Client: The target is a HicB-like antitoxin from an Oxalobacteraceae toxin-antitoxin system, and the site spans strands, loops and helices. The binder is an antibody Fv.

Target sequence: MYYPLYVWKDSGSAYGATFPDLPGVNTAADEIEDLPAMAQEAVECMYDGEDSMPPASPIEHWKDSKDYQSGFWMLIDINLAQIPRKNHRTT

Starting design: VH: QVQLVQSGAEVKKPGASVKVSCKGSGYTSTNYLIHWVRQAPGQRLEWIGEIYVAIEWTKYNQKFKGRVTLTVDISASTAYMELSSLRSEDTAVYYCARSPQPGPLAGAFDIWGQGTLVTVSS VL: DVVMTQSPLSLPVTPGEPASISCRSSQSLSSRSATRYLNWYLQKPGQSPQLLIYGASNRASGVPDRFSGSGSGTDFTLKISRVEAEDVGVYYCMQSFASPYTFGQGTKVEIK

In silico complex, binder last:
């Protein structure tokens, strides 16, 4: 499933990135080419054991938000099959 | 000035439910999360869950799943935490906290409510 | 769950002296993104927690420069270069990289 990733460059450092549709999921990479792998890892860490994920918005959904005006967007294909799912057991 | 103001202290019997409110002020964006964290006497802070206000999406610590419900009333700028089937072990101070999205502070709890004491006793 | 372990749990200090608090995670936070989610809070007596350090090493707004954070992987450190009376309270590390978010046990800093 494709999620829009908002990307910015911190002063003197790596690229920072966040998924507006996936709360709390942020990542970074020194090179843009590494962002898809870093993004997948961050989603896996955050959604381990969850039954579902928030739906993806179209990339243009966020274009007018004041919070997302100083960077650029990537569409990232998140592999939902790799995200562990908890069954009905306690713990 | 950004603030989170919580509802007052509650005393409950085992098996009851409690609903704590968290009213925000000083901001207009919905691109943030409200987290709920509790602190039992002499215990570490414990994360209960979060609600992403922009899309009203919830995520819970599995320890509380089935007993906790997080909601938001966007027009009132108020988040709520309801905890059911209360036990004496649920006696704690309950905090709401905000984390912004996006930015370098994402994932950090930059503004905290004053806390709400919930006492569960016979 | 990722377990966060602080050391020491109690830290009596003399004003003007340095203090150092260790936080260790049970899971490596060696990914660059994971380091961004290691945070430190101070809970002063009778108050709610307040953010001190985010992303392992960045001071929150209004935090004095005597506070510094460092570390990567599983080992993180908060340092206070010269402890002042207003620095008393309980210090917590938190990881917000993996669900559920987890806190250390706290380190109580007090003036001796």
């Amino acid at each position: 499933m494709y999620y829009p990733l908002y990307v910015w460059k911190d002063s003197g450092s790596a690229y920072g990135a966040t998924f507006p549709d996936l709360p709390g999921v942020n990542t970074a990479a020194d090179e843009i080419e590494d962002l898809p792998a870093m993004a997948q890892e961050a989603v896996e860490c955050m959604y381990d054991g969850e039954d579902s994920m928030p739906p993806a918005s179209p990339i243009e959904h966020w274009k007018d938000s004041k919070d997302y005006q100083s960077g650029f967007w990537m569409l990232i294909d998140i592999n939902l099959a790799q995200i562990p799912r908890k069954n009905h057991r306690t713990t | 000035q950004v603030q989170l103001v919580q509802s007052g202290a509650e005393v409950k019997k085992p098996g009851a439910s409690v609903k704590v409110s968290c009213k925000g002020s000083g901001y207009t964006s919905t691109n943030y999360l409200i987290h709920w964290v509790r602190q039992a006497p002499g215990q570490r802070l414990e994360w209960i869950g979060e609600i992403y206000v922009a899309i009203e999406w919830t995520k819970y610590n599995q320890k509380f799943k089935g007993r906790v419900t997080l909601t938001v009333d966007i027009s009132a700028s108020t988040a709520y935490m309801e905890l059911s089937s209360l036990r004496s072990e649920d006696t704690a101070v309950y905090y709401c906290a905000r984390s912004p999205q996006p930015g370098p502070l994402a994932g950090a709890f930059d503004i905290w409510g004053q806390g709400t004491l919930v006492t569960v006793s016979s | 769950d990722v377990v966060m372990t602080q050391s020491p749990l109690s830290l009596p200090v003399t004003p003007g002296e340095p203090a150092s608090i260790s936080c260790r995670s049970s899971q490596s936070l060696s990914s660059r993104s994971a380091t961004r989610y290691l945070n430190w809070y101070l809970q002063k007596p009778g108050q709610s927690p307040q953010l001190l350090i985010y992303g392992a090493s960045n001071r929150a707004s209004g935090v004095p420069d005597r506070f510094s954070g460092s570390g990567s992987g599983t080992d993180f450190t908060l340092k206070i270069s010269r402890v002042e009376a207003e620095d008393v309270g309980v210090y917590y590390c938190m990881q917000s990289f993996a669900s559920p978010y987890t806190f250390g046990q706290g380190t109580k800093v007090e003036i001796k």

Consultant: None of these binders has been made or assayed; structures and binding effects alike are predictions. Numbering is sequential along each chain. Binder residues are marked heavy or light, and all others are the target's. Each round starts from the best design so far, the incumbent, and is compared with it.

Client: Which direction does binding move with light S96D?

Consultant: Predicted binding stays about flat, so the incumbent stands. Serine and aspartate at this CDR-L3 position both merely graze Met46, which may leave the new charge little to act on.

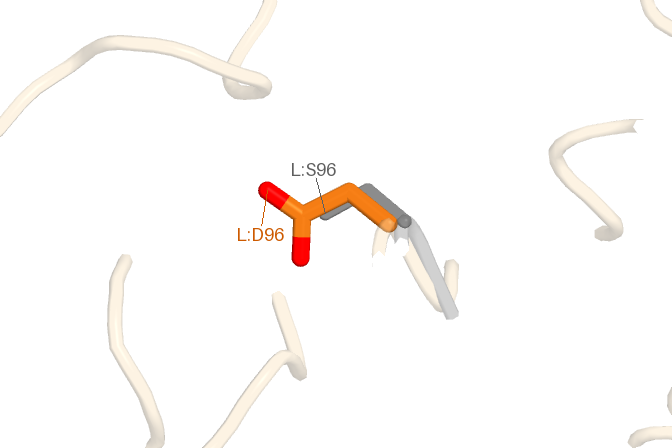
Light S96D, with the old side chain gray and the new one orange; target residues, otherwise blue, are too distant to appear. Only one of the repeated predictions is pictured each time, with dashes for its possible hydrogen bonds; the text follows the consensus of the predictions, so the two can differ.

Client: Is the light S31T version a better binder than the incumbent?

Consultant: No, they're predicted to be on par, and serine stays. Light Ser31 in CDR-L1 rests against Glu41, whereas threonine only brushes Met38 and Glu41. Its extra methyl apparently adds no useful packing.

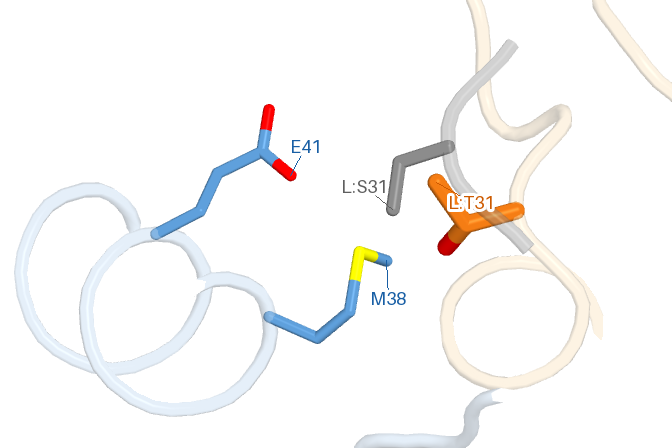
Light S31T beside target Met38 and Glu41.

Client: True or false: heavy L33W strengthens binding.

Consultant: False; predicted binding gets far weaker. Heavy Leu33 in CDR-H1 lies against Pro23, and with tryptophan the antibody cannot be placed reliably. The indole may be too large for that space.

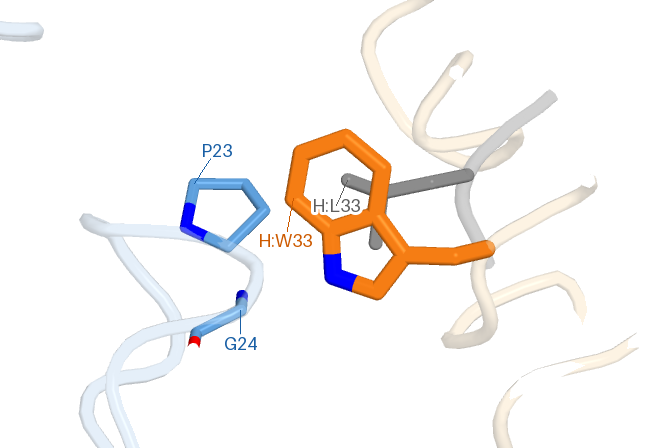
Heavy L33W beside target Pro23 and Gly24.

Client: Is heavy I55R something I'd regret ordering?

Consultant: No, it improves predicted binding and joins the incumbent. Heavy Ile55 in CDR-H2 hardly reaches Asp21 and Pro54, while arginine settles against Trp62. Heavy Trp57 gains packing with Asp21 and Pro23, and heavy Lys59 forms a salt bridge with Glu50, though heavy Tyr52 loses its hydrogen bond to the Pro20 backbone. A long, positive side chain plausibly suits this aromatic and acidic patch.

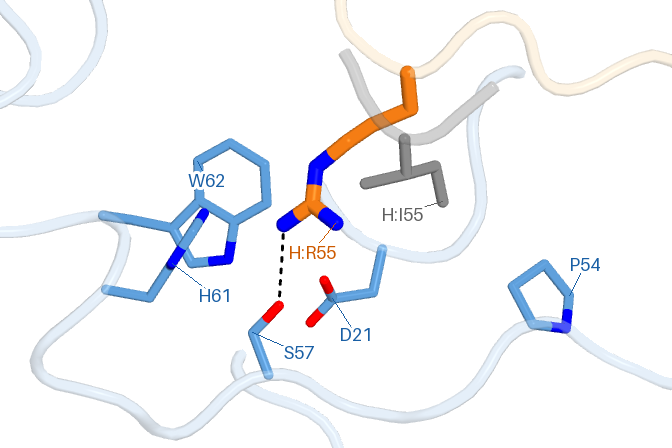
Heavy I55R among target Asp21, Pro54, Ser57, His61 and Trp62.

Client: Which way does binding move with light P100R?

Consultant: Downward, in the prediction. Neither residue at this CDR-L3 position keeps a target contact, yet heavy-chain packing against Asp67, Asp21 and Thr18 is lost. Proline may support the loop's shape, but direct contacts don't explain the drop.

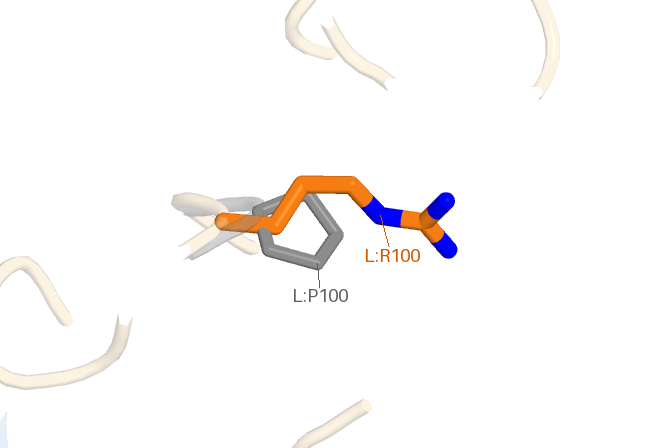
Light P100R, with the old binder laid onto the new pose and no target residue near enough to draw.

Client: Does heavy N31R make a better binder?

Consultant: No, it's predicted to be a far poorer one. Heavy Asn31 in CDR-H1 hydrogen-bonds to Ser65 and Asp67; arginine leaves the complex without a dependable arrangement. Although its charge complements Asp67, it probably overshoots partners that a short amide fits.

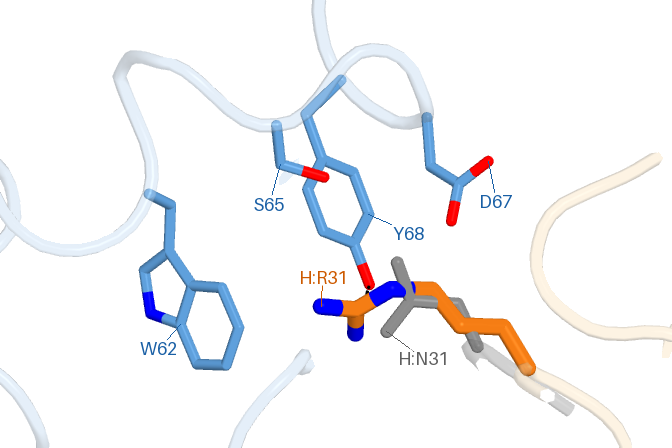
Heavy N31R near target Trp62, Ser65, Asp67 and Tyr68.

Client: True or false: light Y37N strengthens binding.

Consultant: True, modelled binding improves, and the swap is kept. Light Tyr37 in CDR-L1 presses on Asn26 and Thr27 and hydrogen-bonds to the Thr27 backbone, while asparagine only skims Asn26. However, light Arg36 trades packing with Ala28 for Asn26 and Thr27, and heavy Lys59 meets Tyr47. Removing the ring may let its neighbor settle onto the target strand.

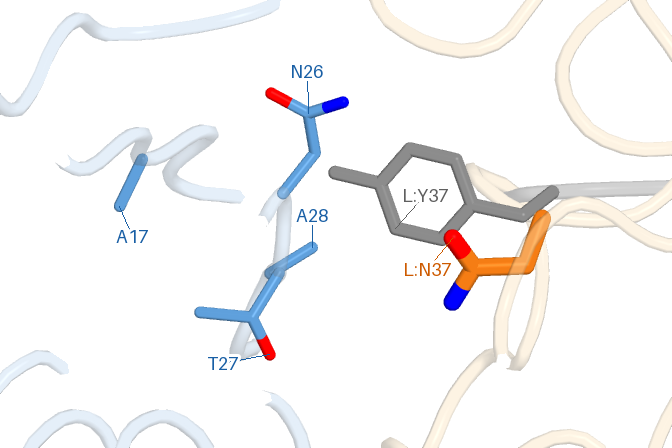
Light Y37N beside target Asn26, Thr27 and Ala28.

Client: Would I regret ordering heavy P102W with light R36T?

Consultant: Probably; predicted binding gets much worse. In CDR-H3, tryptophan keeps the proline's contacts with Tyr6, Trp8, Asp67 and Tyr68 and adds Thr18, but heavy Ser29 and heavy Asn31 lose hydrogen bonds to Asp67. Threonine gives up light Arg36's packing and its salt bridge with Asp10. Either swap, or both, could be responsible.

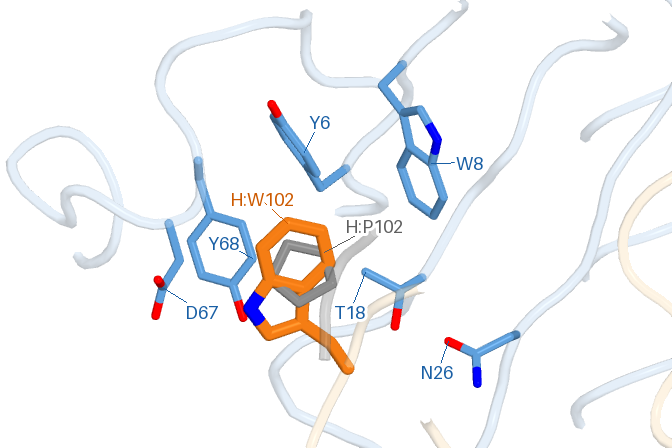
Heavy P102W among target Tyr6, Trp8, Thr18, Asp67 and Tyr68.

Client: Where does binding go with light S96Y?

Consultant: Downward, as computed. Like serine, tyrosine just brushes Met46, and it now grazes Asn26 too, while heavy-chain hydrogen bonds to Asp67, His61 and Thr18 disappear. Since aspartate is tolerated here, the ring's bulk may be shifting the fit.

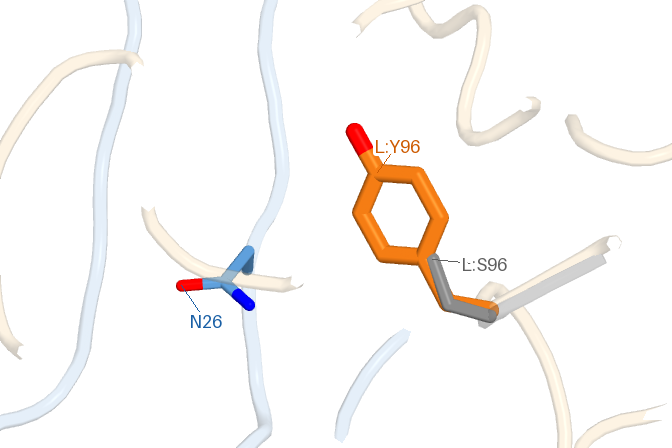
Light S96Y beside target Asn26.

Client: Is the light A98T version better than the incumbent?

Consultant: Yes, it's the better predicted binder and takes over. Threonine in CDR-L3 touches Cys45 more lightly than alanine does, so the local contact doesn't explain it. The benefit may lie in CDR-L1, where light Arg32 gains a salt bridge with Asp30 and light Ser33 a hydrogen bond to Thr27, although heavy Lys65 loses its salt bridge with Asp51.

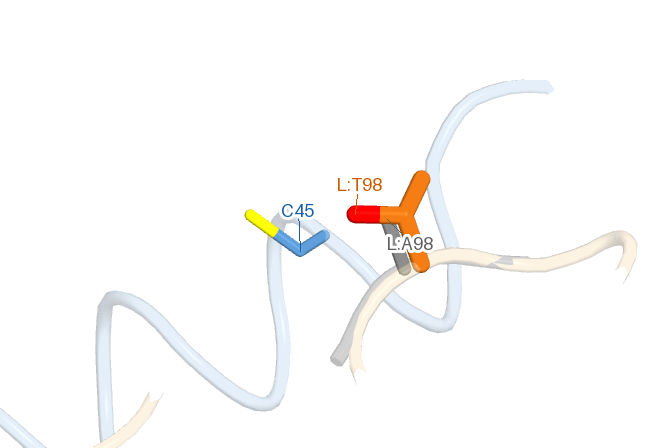
Light A98T beside target Cys45.

Client: True or false: heavy R55G with light T98A strengthens binding.

Consultant: False; expected binding gets weaker, and neither is kept. In the incumbent, heavy Arg55 forms a salt bridge with Asp21, hydrogen-bonds to Ser57 and leans on Trp62; glycine does none of this. Light Ala98 regains packing with Cys45 but undoes the previous round's swap, so both may contribute.

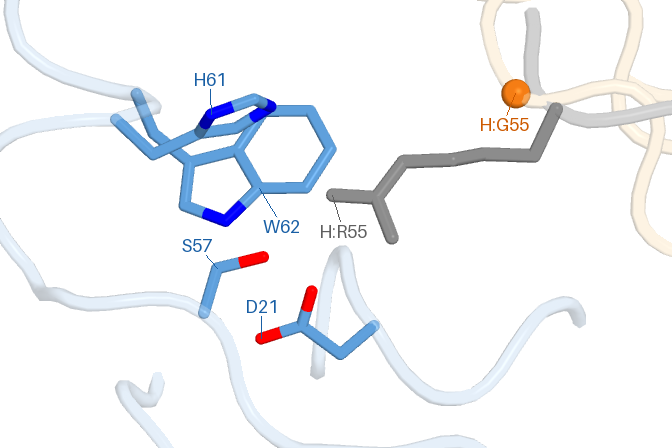
Heavy R55G among target Asp21, Ser57, His61 and Trp62.

Client: Would I regret ordering light S33V with light T98A?

Consultant: No, predicted binding improves, and both carry forward. Light Ser33 hydrogen-bonds to Thr27 and touches Met38; valine instead nestles against Met38, Glu41 and Ala42. Light Leu29 and light Ser30 also gain packing on that helix, while light Ala98, like threonine, barely reaches Cys45. Nonpolar contact with the helix is a plausible reason, but valine is never tried alone.

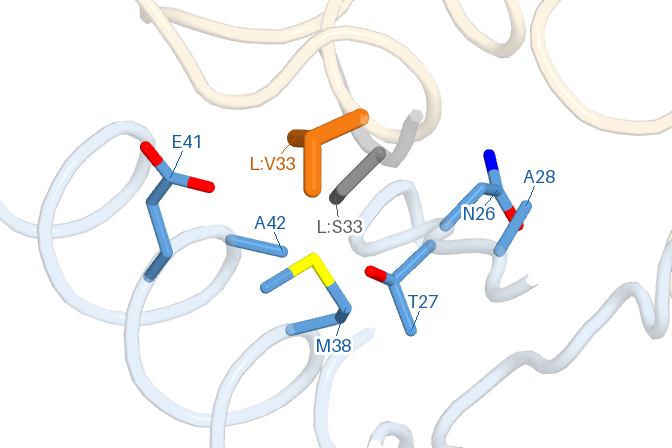
Light S33V near target Thr27, Met38, Glu41 and Ala42.

Client: Which direction does binding move with heavy P102R?

Consultant: Sharply downward, by prediction. Arginine trades the proline's Trp8 contact for Thr18 and bonds to the Asp67 backbone, but heavy Ser29 loses its hydrogen bond to Asp67, and heavy Asn31 those to Ser65 and Asp67. This echoes the tryptophan variant, suggesting that large residues here dislodge CDR-H1.

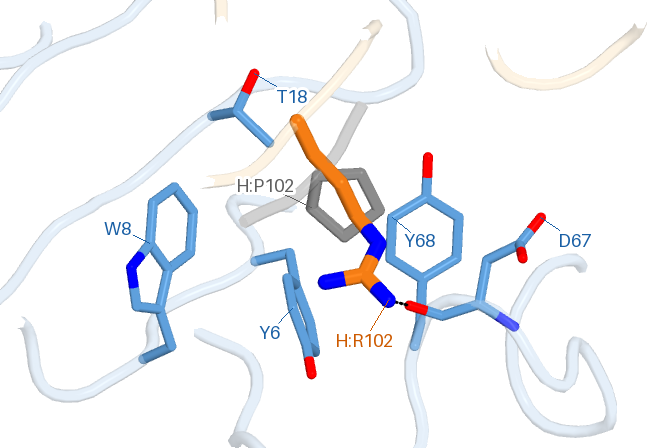
Heavy P102R among target Tyr6, Trp8, Thr18, Asp67 and Tyr68.

Client: Does light L29M give a better binder?

Consultant: No, they're modelled as about equal, so leucine stays. Both side chains lie against Glu41 and Cys45 from CDR-L1, and their similar nonpolar bulk seems to do the same job.

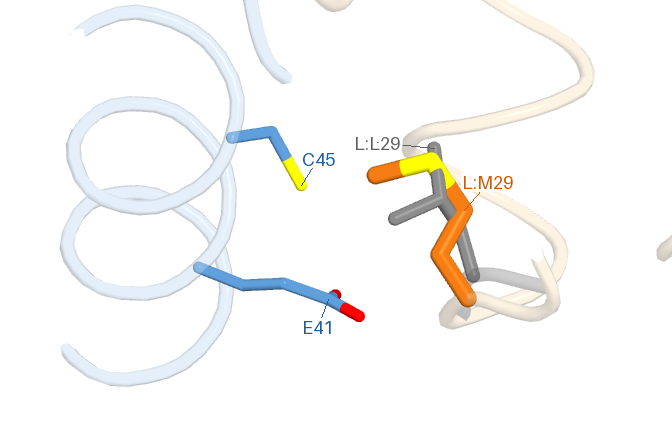
Light L29M beside target Glu41 and Cys45.

Client: True or false: heavy Y52N with heavy A106L strengthens binding.

Consultant: False; predicted binding is much weaker. Heavy Tyr52 in CDR-H2 rests on Pro23, and heavy Ala106 in CDR-H3 grazes Asn26. The variant has no trustworthy placement, so losing the ring and possible crowding by leucine cannot be told apart.

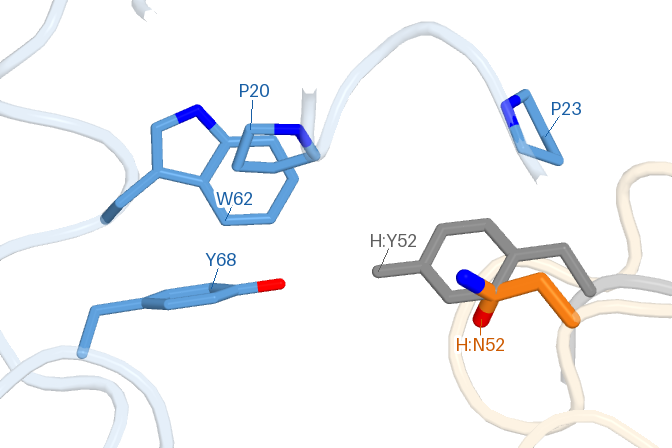
Heavy Y52N near target Pro20, Pro23, Trp62 and Tyr68.

Client: Is light R36M a swap I'd regret ordering?

Consultant: Probably; computed binding gets worse. Methionine keeps the arginine's packing with Asn26, Thr27 and Ala28 and adds Trp8, while light Arg32 slips off Ala29. Losing positive charge near Asp10 may matter, though the incumbent shows no salt bridge there.

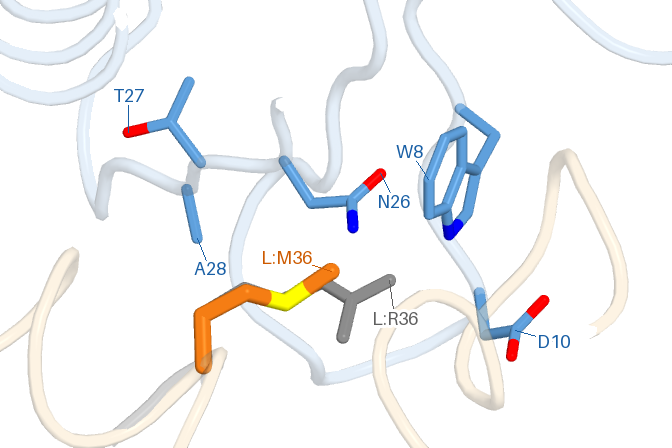
Light R36M among target Trp8, Asp10, Asn26, Thr27 and Ala28.

Client: Which design is best overall?

Consultant: The one carrying heavy I55R, light S33V and light Y37N, with light Ala98 as at the start. It is predicted to bind far better than the starting design, with a confidently modelled interface.

Its sequence: VH: QVQLVQSGAEVKKPGASVKVSCKGSGYTSTNYLIHWVRQAPGQRLEWIGEIYVAREWTKYNQKFKGRVTLTVDISASTAYMELSSLRSEDTAVYYCARSPQPGPLAGAFDIWGQGTLVTVSS VL: DVVMTQSPLSLPVTPGEPASISCRSSQSLSSRVATRNLNWYLQKPGQSPQLLIYGASNRASGVPDRFSGSGSGTDFTLKISRVEAEDVGVYYCMQSFASPYTFGQGTKVEIK

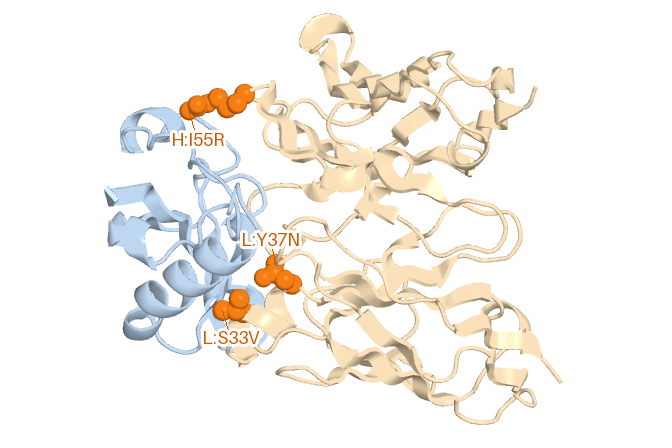
The final complex, target pale blue and binder pale orange, with side chains that differ from the start as orange spheres.

Client: So what does this target want from a binder?

Consultant: On the heavy chain, the predictions favor short polar groups, heavy Ser29 and heavy Asn31, at Asp67, and compact heavy Pro102 among Tyr6, Trp8 and Tyr68. Heavy Leu33, heavy Tyr52 and heavy Trp57 surround Pro23 with nonpolar surface, heavy Gln101 bonds to target backbone, and long, positive heavy Arg55 reaches Asp21, Ser57 and His61.

On the light chain, they favor nonpolar residues at light 29 and light 33 against the helix around Glu41, light Arg32 paired with Asp30, and light Arg36 with small light Asn37 along the Asn26 strand. Light Phe97 and light Tyr101 hold Met46.

They argue against much larger side chains at heavy 31, heavy 33, heavy 102 and light 96, and for keeping light Pro100. Judge a swap across the whole interface, because added local contacts can come with poorer predicted binding.